# Side-chain recognition between a minibinder and an Rrf2 family regulator

The target was an Rrf2 family transcriptional regulator from Alphaproteobacteria.

Target sequence: MRRLGDGVEAALHCAAILAALPKDKVLSGKDLAALHGLSESYLLKHLRALTAAAVTEAIPGPRGGYRLMRPAEEVSMLDVVEAIDGPGPAYVCREIRQKGRVTTNATCAYKKDCFIKRRMLAAEKLWRDALRAQTLADLLNDGDVEIGEENKQAVGQFVAEKLR

Starting minibinder sequence: NHYSLKLQIDLDTLNYQIKVRRKELAANPDRPYVGLTLKVLDETDVGVKAIEAADVTNDNAKYEAKAQALLTRFDAAIDRYHAQ

In silico complex, binder last:
């Protein structure tokens, strides 16, 4: 697995908070950024990506903000990762063995080079399937055990004052 | 008592909104629907206190639903009050 960008981490944390909001309530991009200690301009790049992928929706206006577009149990961690990093395999076969050859049998050589690509794609499929199997609802349930009570109360107080 | 993050947010939201709206209603005692709105706020506060007194440890989903129902009713009353 390639090193995931910090945008993925920011997007997952924001999506988890949005999944915990009361029905029909939103948080502004400014307040989401403040909650996570991020600049608003940095976070807005990722919120736009999440909205473009139909993970979140943006509600316009002075009382607008962001909320999940779909129920938390229907949004996978993979949906968030792909919204930020793009769909498709991280491994790109550059055909290194075939590019270093001067033979006339390139078609047959392509078949033999595929076994490395197949093994890399199979490994990638395993971690993508693992992320697909985890929902934002699952993430929240795990976080309830791992977030300390003091931090949970601080988040609740901040959010309560900022909900729109 | 261990609240889920969702229940924590629901309860903090209800408590904050009840506080803010009680001040608003007290400042406008002659406005239409003040009495009816205060009744909904008081009933909502009773519901919130009942959840806070309950043992929610193995029933967070049940109490999340109760808190959401309280907030929905509360918001409808406030929207009606503001529409005047």
């Amino acid at each position: 697995m390639r090193r995931l960008g910090d945008g993925v981490e920011a997007a997952l944390h924001c999506a988890a908070i949005l999944a915990a909001l009361p029905k029909d309530k939103v948080l502004s991009g400014k307040d989401l950024a403040a909650l996570h200690g991020l600049s608003e301009s940095y976070l807005l790049k990722h919120l736009r990506a999440l909205t473009a992928a139909a993970v979140t929706e943006a509600i316009p206006g002075p009382r607008g903000g962001y909320r999940l577009m779909r129920p938390a149990e229907e949004v996978s961690m993979l949906d968030v990762v792909e919204a930020i990093d793009g769909p498709g395999p991280a491994y790109v076969c550059r055909e290194i063995r075939q590019k270093g050859r001067v033979t006339t049998n390139a078609t047959c050589a392509y078949k033999k080079d595929c076994f490395i690509k197949r093994r890399m794609l199979a490994a990638e499929k395993l971690w993508r399937d693992a992320l697909r199997a985890q929902t934002l609802a699952d993430l929240l349930n795990d976080g309830d055990v791992e977030i300390g009570e003091e931090n949970k109360q601080a988040v609740g107080q901040f959010v309560a004052e900022k909900l729109r | 008592n261990h609240y889920s993050l969702k229940l924590q947010i629901d309860l903090d939201t209800l408590n904050y909104q009840i506080k803010v709206r009680r001040k608003e209603l007290a400042a406008n005692p002659d406005r239409p629907y003040v009495g009816l709105t205060l009744k909904v706020l008081d009933e909502t506060d009773v519901g919130v206190k009942a959840i806070e007194a309950a043992d929610v440890t193995n029933d967070n989903a049940k109490y999340e639903a109760k808190a959401q129902a309280l907030l929905t009713r509360f918001d409808a009353a406030i929207d009606r009050y503001h529409a005047q």

All structures and changes in binding described here were predicted by computation, and none was measured.

## 1. Q8→S

Binding after Q8→S was predicted to be far weaker than in the starting design, which remained the current lead. In the binder's first helix, Q8 had packed against target K152 and Q153. Serine formed a hydrogen bond to the backbone of K152 but gave up that packing, which suggested that a long side chain was worth more here than the new bond.

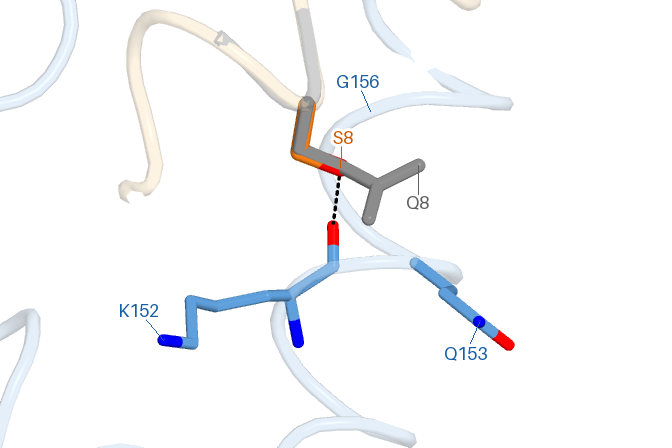
Binder Q8→S beside target K152, Q153 and G156, with the old side chain in gray, the new one in orange and target residues in blue. These views use one predicted model apiece and draw its polar contacts as dashes; the text counts only contacts that most of the models share.

## 2. I9→V

As a result of I9→V, predicted affinity for the target fell, and the mutation was dropped. Binder I9, also in the first helix, had rested on a hydrophobic patch formed by target A20, P22 and V159. Valine, one carbon smaller, no longer reached A20 and probably underfilled the site.

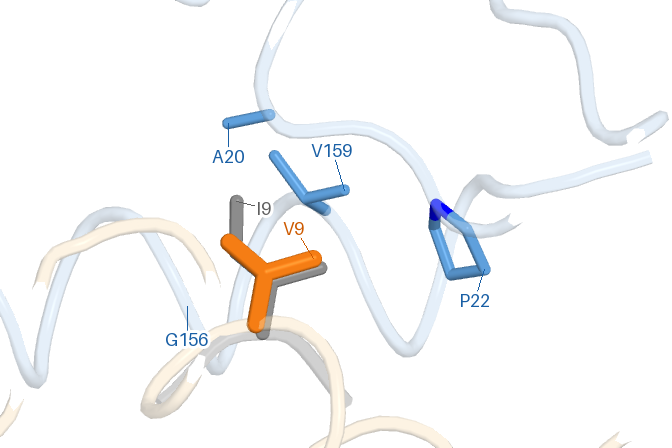
Binder I9→V with target A20, P22 and V159.

## 3. Q68→N

The binder with Q68→N was a predicted hit comparable to the current lead, which stayed in place. From the third helix, Q68 had lain against target K23 and hydrogen-bonded to its backbone. The shorter asparagine only grazed target P22, so the contacts with K23 appeared dispensable.

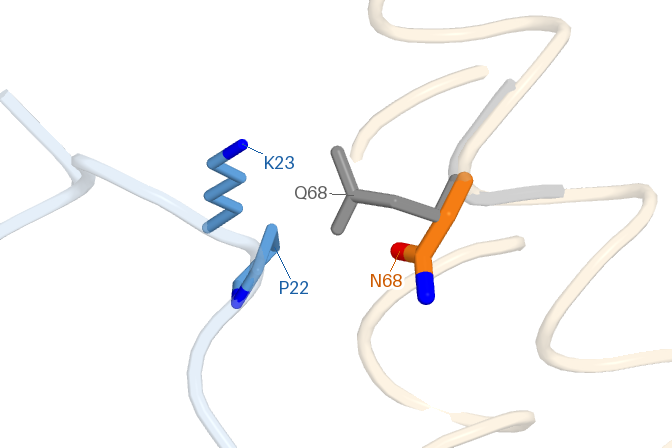
Binder Q68→N with target P22 and K23.

## 4. S4→T

Modelled binding after S4→T was about the same, and serine was retained. In the loop preceding the binder's first helix, S4 had only brushed target D144 and K152. Threonine, with its extra methyl group, packed against D144, but this apparently added little.

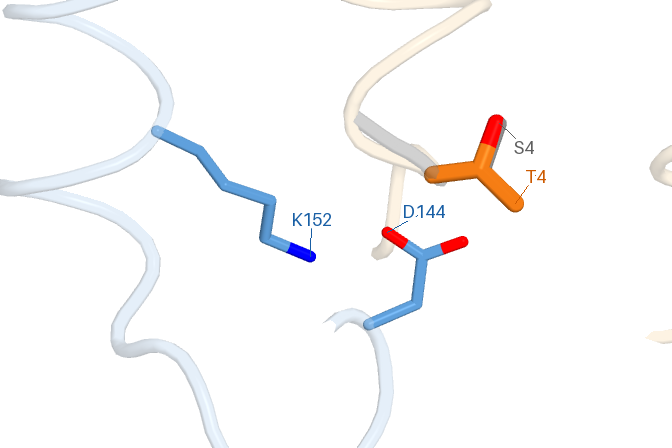
Binder S4→T with target D144 and K152.

## 5. D75→Y

With D75→Y, predicted affinity was neither gained nor lost to any clear degree, and the current lead stood. In the third helix, tyrosine replaced a salt bridge to target K25 with packing against the same lysine, while binder Q68 lost its hold on target K23. Either the ring compensated or these interactions had contributed little.

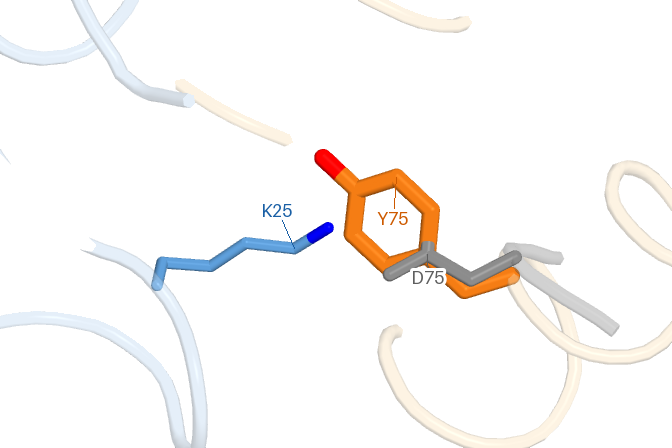
Binder D75→Y with target K25.

## 6. Q8→E

The variant carrying Q8→E was computed to bind about as well as the current lead and did not replace it. Glutamate preserved the packing on target K152 and Q153, and binder S4 settled against target D144. Since glutamate matches glutamine in length, the contrast with serine implied that reach mattered more than charge at this position.

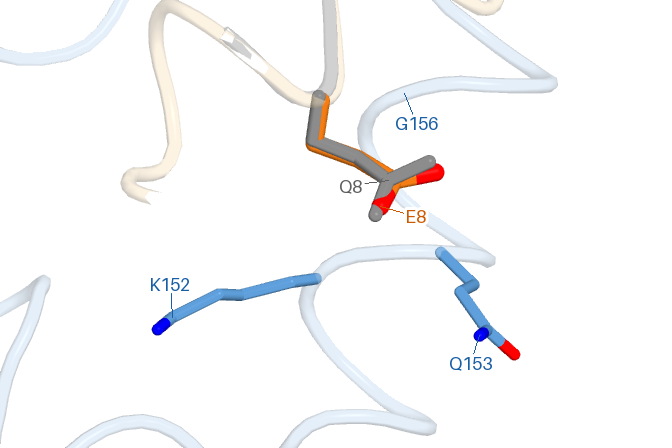
Binder Q8→E with target K152 and Q153.

## 7. L71→F

Binding after L71→F was predicted to be weaker, so leucine stayed. This third-helix residue had packed on target P22, and phenylalanine extended the contact to target K25. In the first helix, binder T13 gained contact with target A160 while I9 lost target V159. The bulkier ring may have shifted how the binder sat, although the contacts gave no clear cause.

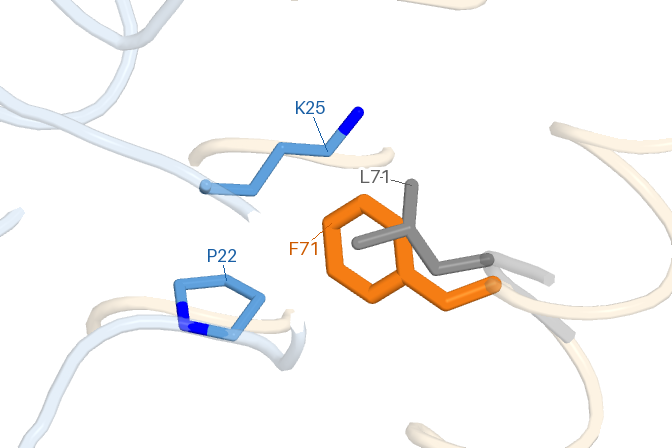
Binder L71→F with target P22 and K25.

## 8. D12→S

As a result of D12→S, predicted affinity rose, and the variant became the current lead. In the first helix, D12 had packed on target G156 and hydrogen-bonded to the backbone of Q157; serine kept only the packing. Glycine leaves the target's helix backbone exposed, and a small neutral residue may have been easier to bury against it than a carboxylate, which is costly to strip of water.

The interface also adjusted elsewhere. Binder Y3 gained a backbone hydrogen bond to target E149, and S4 packed on target D144. The improvement came even though binder E64 approached the like-charged D144, and I9 and Q68 lost their packing on target V159 and K23, respectively.

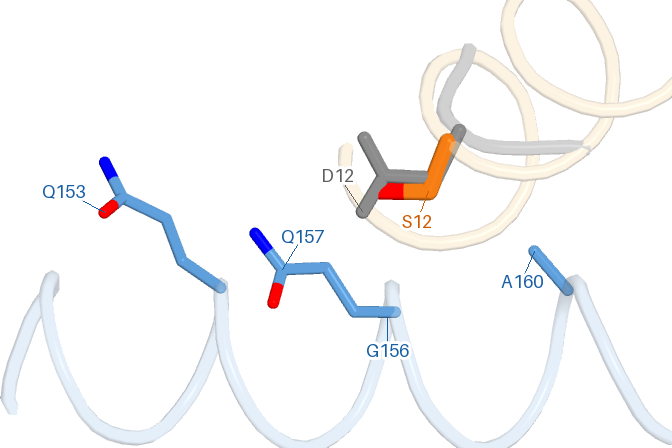
Binder D12→S with target Q153, G156, Q157 and A160.

## 9. I9→W

The binder with I9→W was a weaker predicted hit than the current lead and was set aside. Isoleucine had been touching target A20 and P22. Tryptophan left P22, spread across target I17, A20, V155, G156 and V159, and hydrogen-bonded to the backbone of K152. Binder T13 took up contact with P22, while L5 lost target V155. Because valine had also fared worse, the site seemed to require a particular size, with tryptophan perhaps crowding its neighbors.

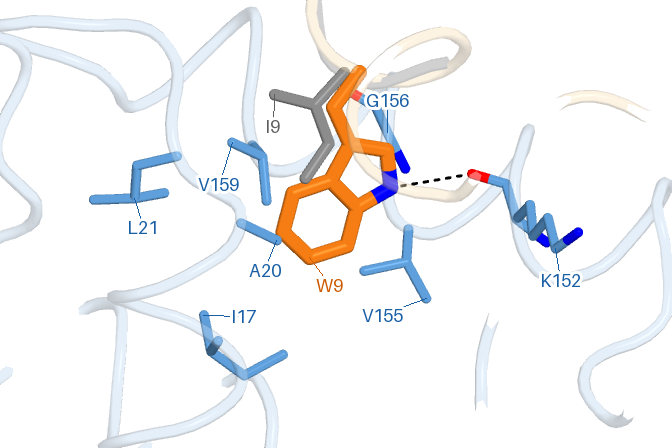
Binder I9→W with target I17, A20, K152, V155, G156 and V159.

## 10. S4→R

Computed binding after S4→R was weaker, and the mutation was not kept. Serine had simply packed on target D144. Arginine added a backbone hydrogen bond to that residue, packing on target K152 and a salt bridge to target E149.

The surrounding loop rearranged, however. Binder H2 left D144 and E149 for target L140 and N141, and binder Y3 formed a backbone hydrogen bond to D144. Given that threonine had been tolerated, the long arginine plausibly cost more in disturbing the loop than its salt bridge returned.

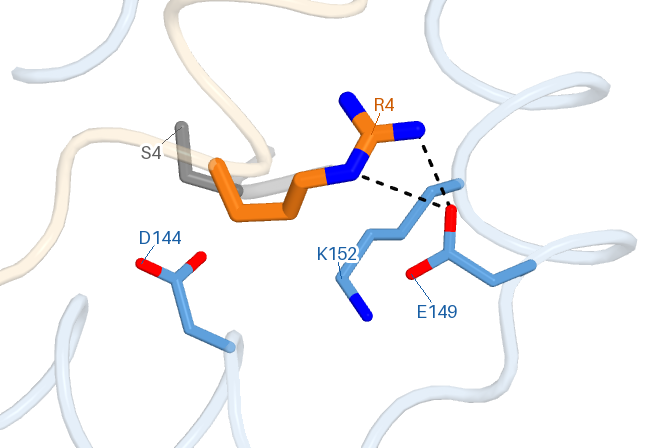
Binder S4→R with target D144, E149 and K152.

## 11. V20→E

V20→E left predicted affinity essentially unchanged, and the current lead was retained. Neither residue at this first-helix position made a lasting contact with the target, which probably explained the indifference. Elsewhere, binder H2 lost its hydrogen bond to the backbone of target D144, and binder E64 moved away from that aspartate.

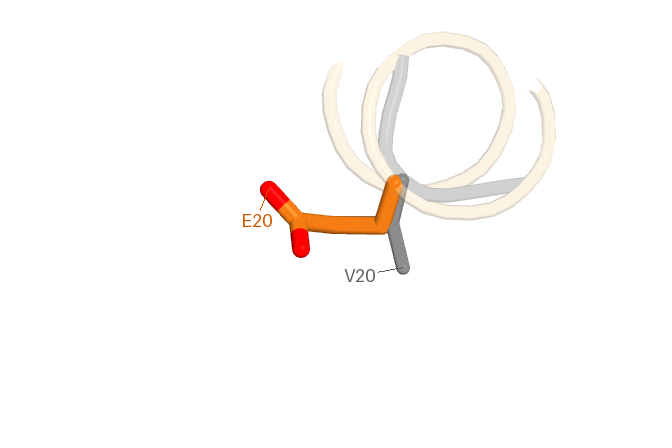
Binder V20→E, with no target residue near enough to be drawn.

## 12. L5→I

The variant with L5→I was a modelled hit on a par with the current lead and was not adopted. Early in the first helix, leucine had packed on target A20, K152 and V155. Isoleucine exchanged A20 and V155 for G143 and I147, keeping K152 and the backbone hydrogen bond to D144. One set of nonpolar contacts apparently substituted for the other.

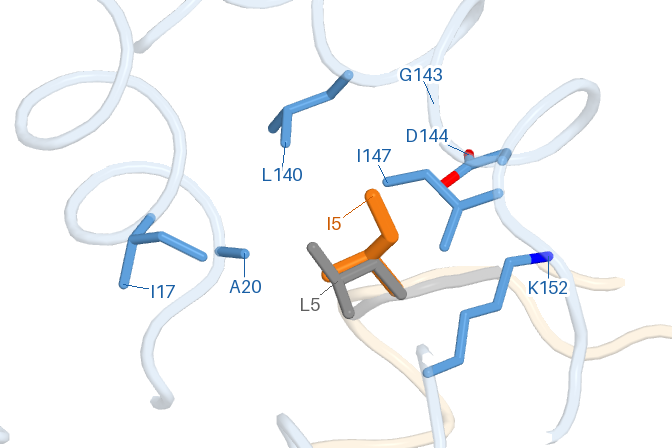
Binder L5→I with target A20, G143, D144, I147 and K152.

## 13. K6→R

Binding after K6→R was predicted to be much the same, so lysine remained. From the first helix, K6 had hydrogen-bonded to the backbone of target L21. Arginine bonded instead to the backbone of A19 and packed on A20. Both long, positive side chains can donate to a backbone carbonyl, and the choice of partner seemed unimportant.

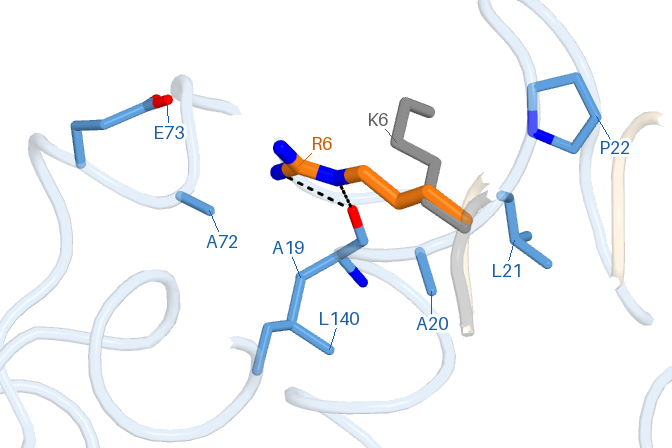
Binder K6→R with target A19, A20, L21 and P22.

## 14. H2→Y

As a result of H2→Y, affinity was predicted neither to rise nor to fall appreciably, and histidine was kept. In the binder's N-terminal loop, tyrosine maintained the packing on target E149 but lost histidine's hydrogen bonds to E149 and the D144 backbone. Binder K6 and Q68 gained packing on target A20 and K23, respectively. The lost bonds were presumably minor, or offset by these gains.

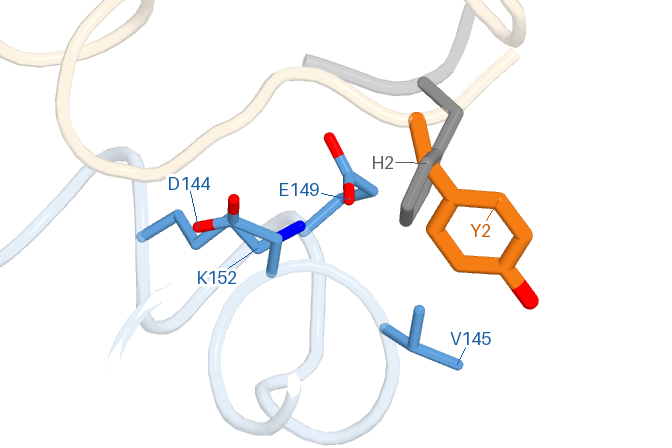
Binder H2→Y with target D144, E149 and K152.

## 15. Q68→E

The binder with Q68→E was predicted to be comparable to the current lead, which again stood. Glutamine had by now been making only slight contact with target K23, whereas glutamate hydrogen-bonded to its backbone and packed on P22. Binder K6 gained packing on target A20, H2 lost its bond to the target D144 backbone, and E64 withdrew from D144. As with asparagine, altering the contacts at position 68 seemed to matter little.

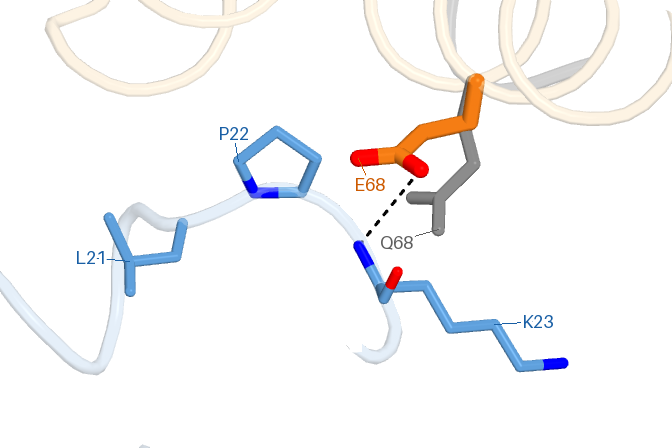
Binder Q68→E with target P22 and K23.

## 16. D10→L

Binding after D10→L was predicted to be stronger, and the variant, which retained D12→S, became the current lead. In the first helix, aspartate had scarcely reached target P22, whereas leucine packed against it. A hydrocarbon side chain probably suited the nonpolar proline ring better than a carboxylate had.

Binder K6 also traded its hydrogen bond to the target L21 backbone for packing on A20. Binder Q68 regained packing on target K23, and E64 moved clear of target D144.

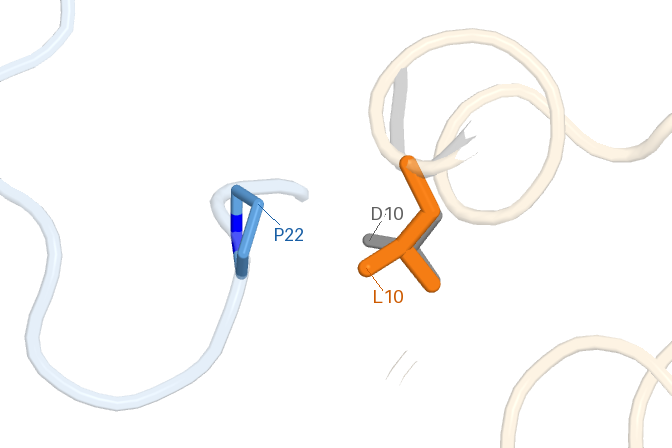
Binder D10→L with target P22.

## What the target wants from a binder

The best design overall combined D12→S and D10→L. It was predicted to bind far better than the starting design, with a confidently modelled interface.

Final sequence: NHYSLKLQILLSTLNYQIKVRRKELAANPDRPYVGLTLKVLDETDVGVKAIEAADVTNDNAKYEAKAQALLTRFDAAIDRYHAQ

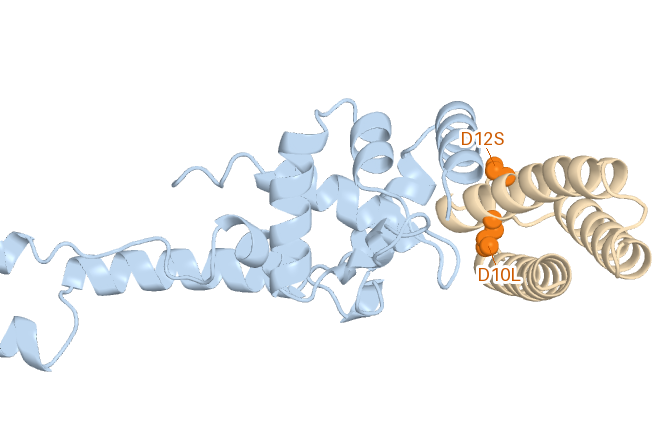
The whole final complex, with the target in pale blue, the binder in pale orange and the side chains that differ from the start as orange spheres.

The binder's first helix carried most of the interface. The predictions favored medium-sized aliphatic residues around target A20 and P22: leucine or isoleucine at binder position 5, isoleucine at 9, and leucine at 10 and, from the third helix, at 71. They also favored a long glutamine or glutamate at 8, against target K152 and Q153, and a small neutral serine at 12, against target G156. Binder Y3, T13 and Y16 made contacts too, but were never varied.

Binder positions 2, 6, 68 and 75 tolerated the substitutions tried, and position 4 accepted serine or threonine. The predictions argued against shortening residues 8 or 9, against bulky replacements at 4, 9 or 71, and against aspartate at 10 or 12. Overall, they favored well-fitted packing over additional hydrogen bonds or salt bridges.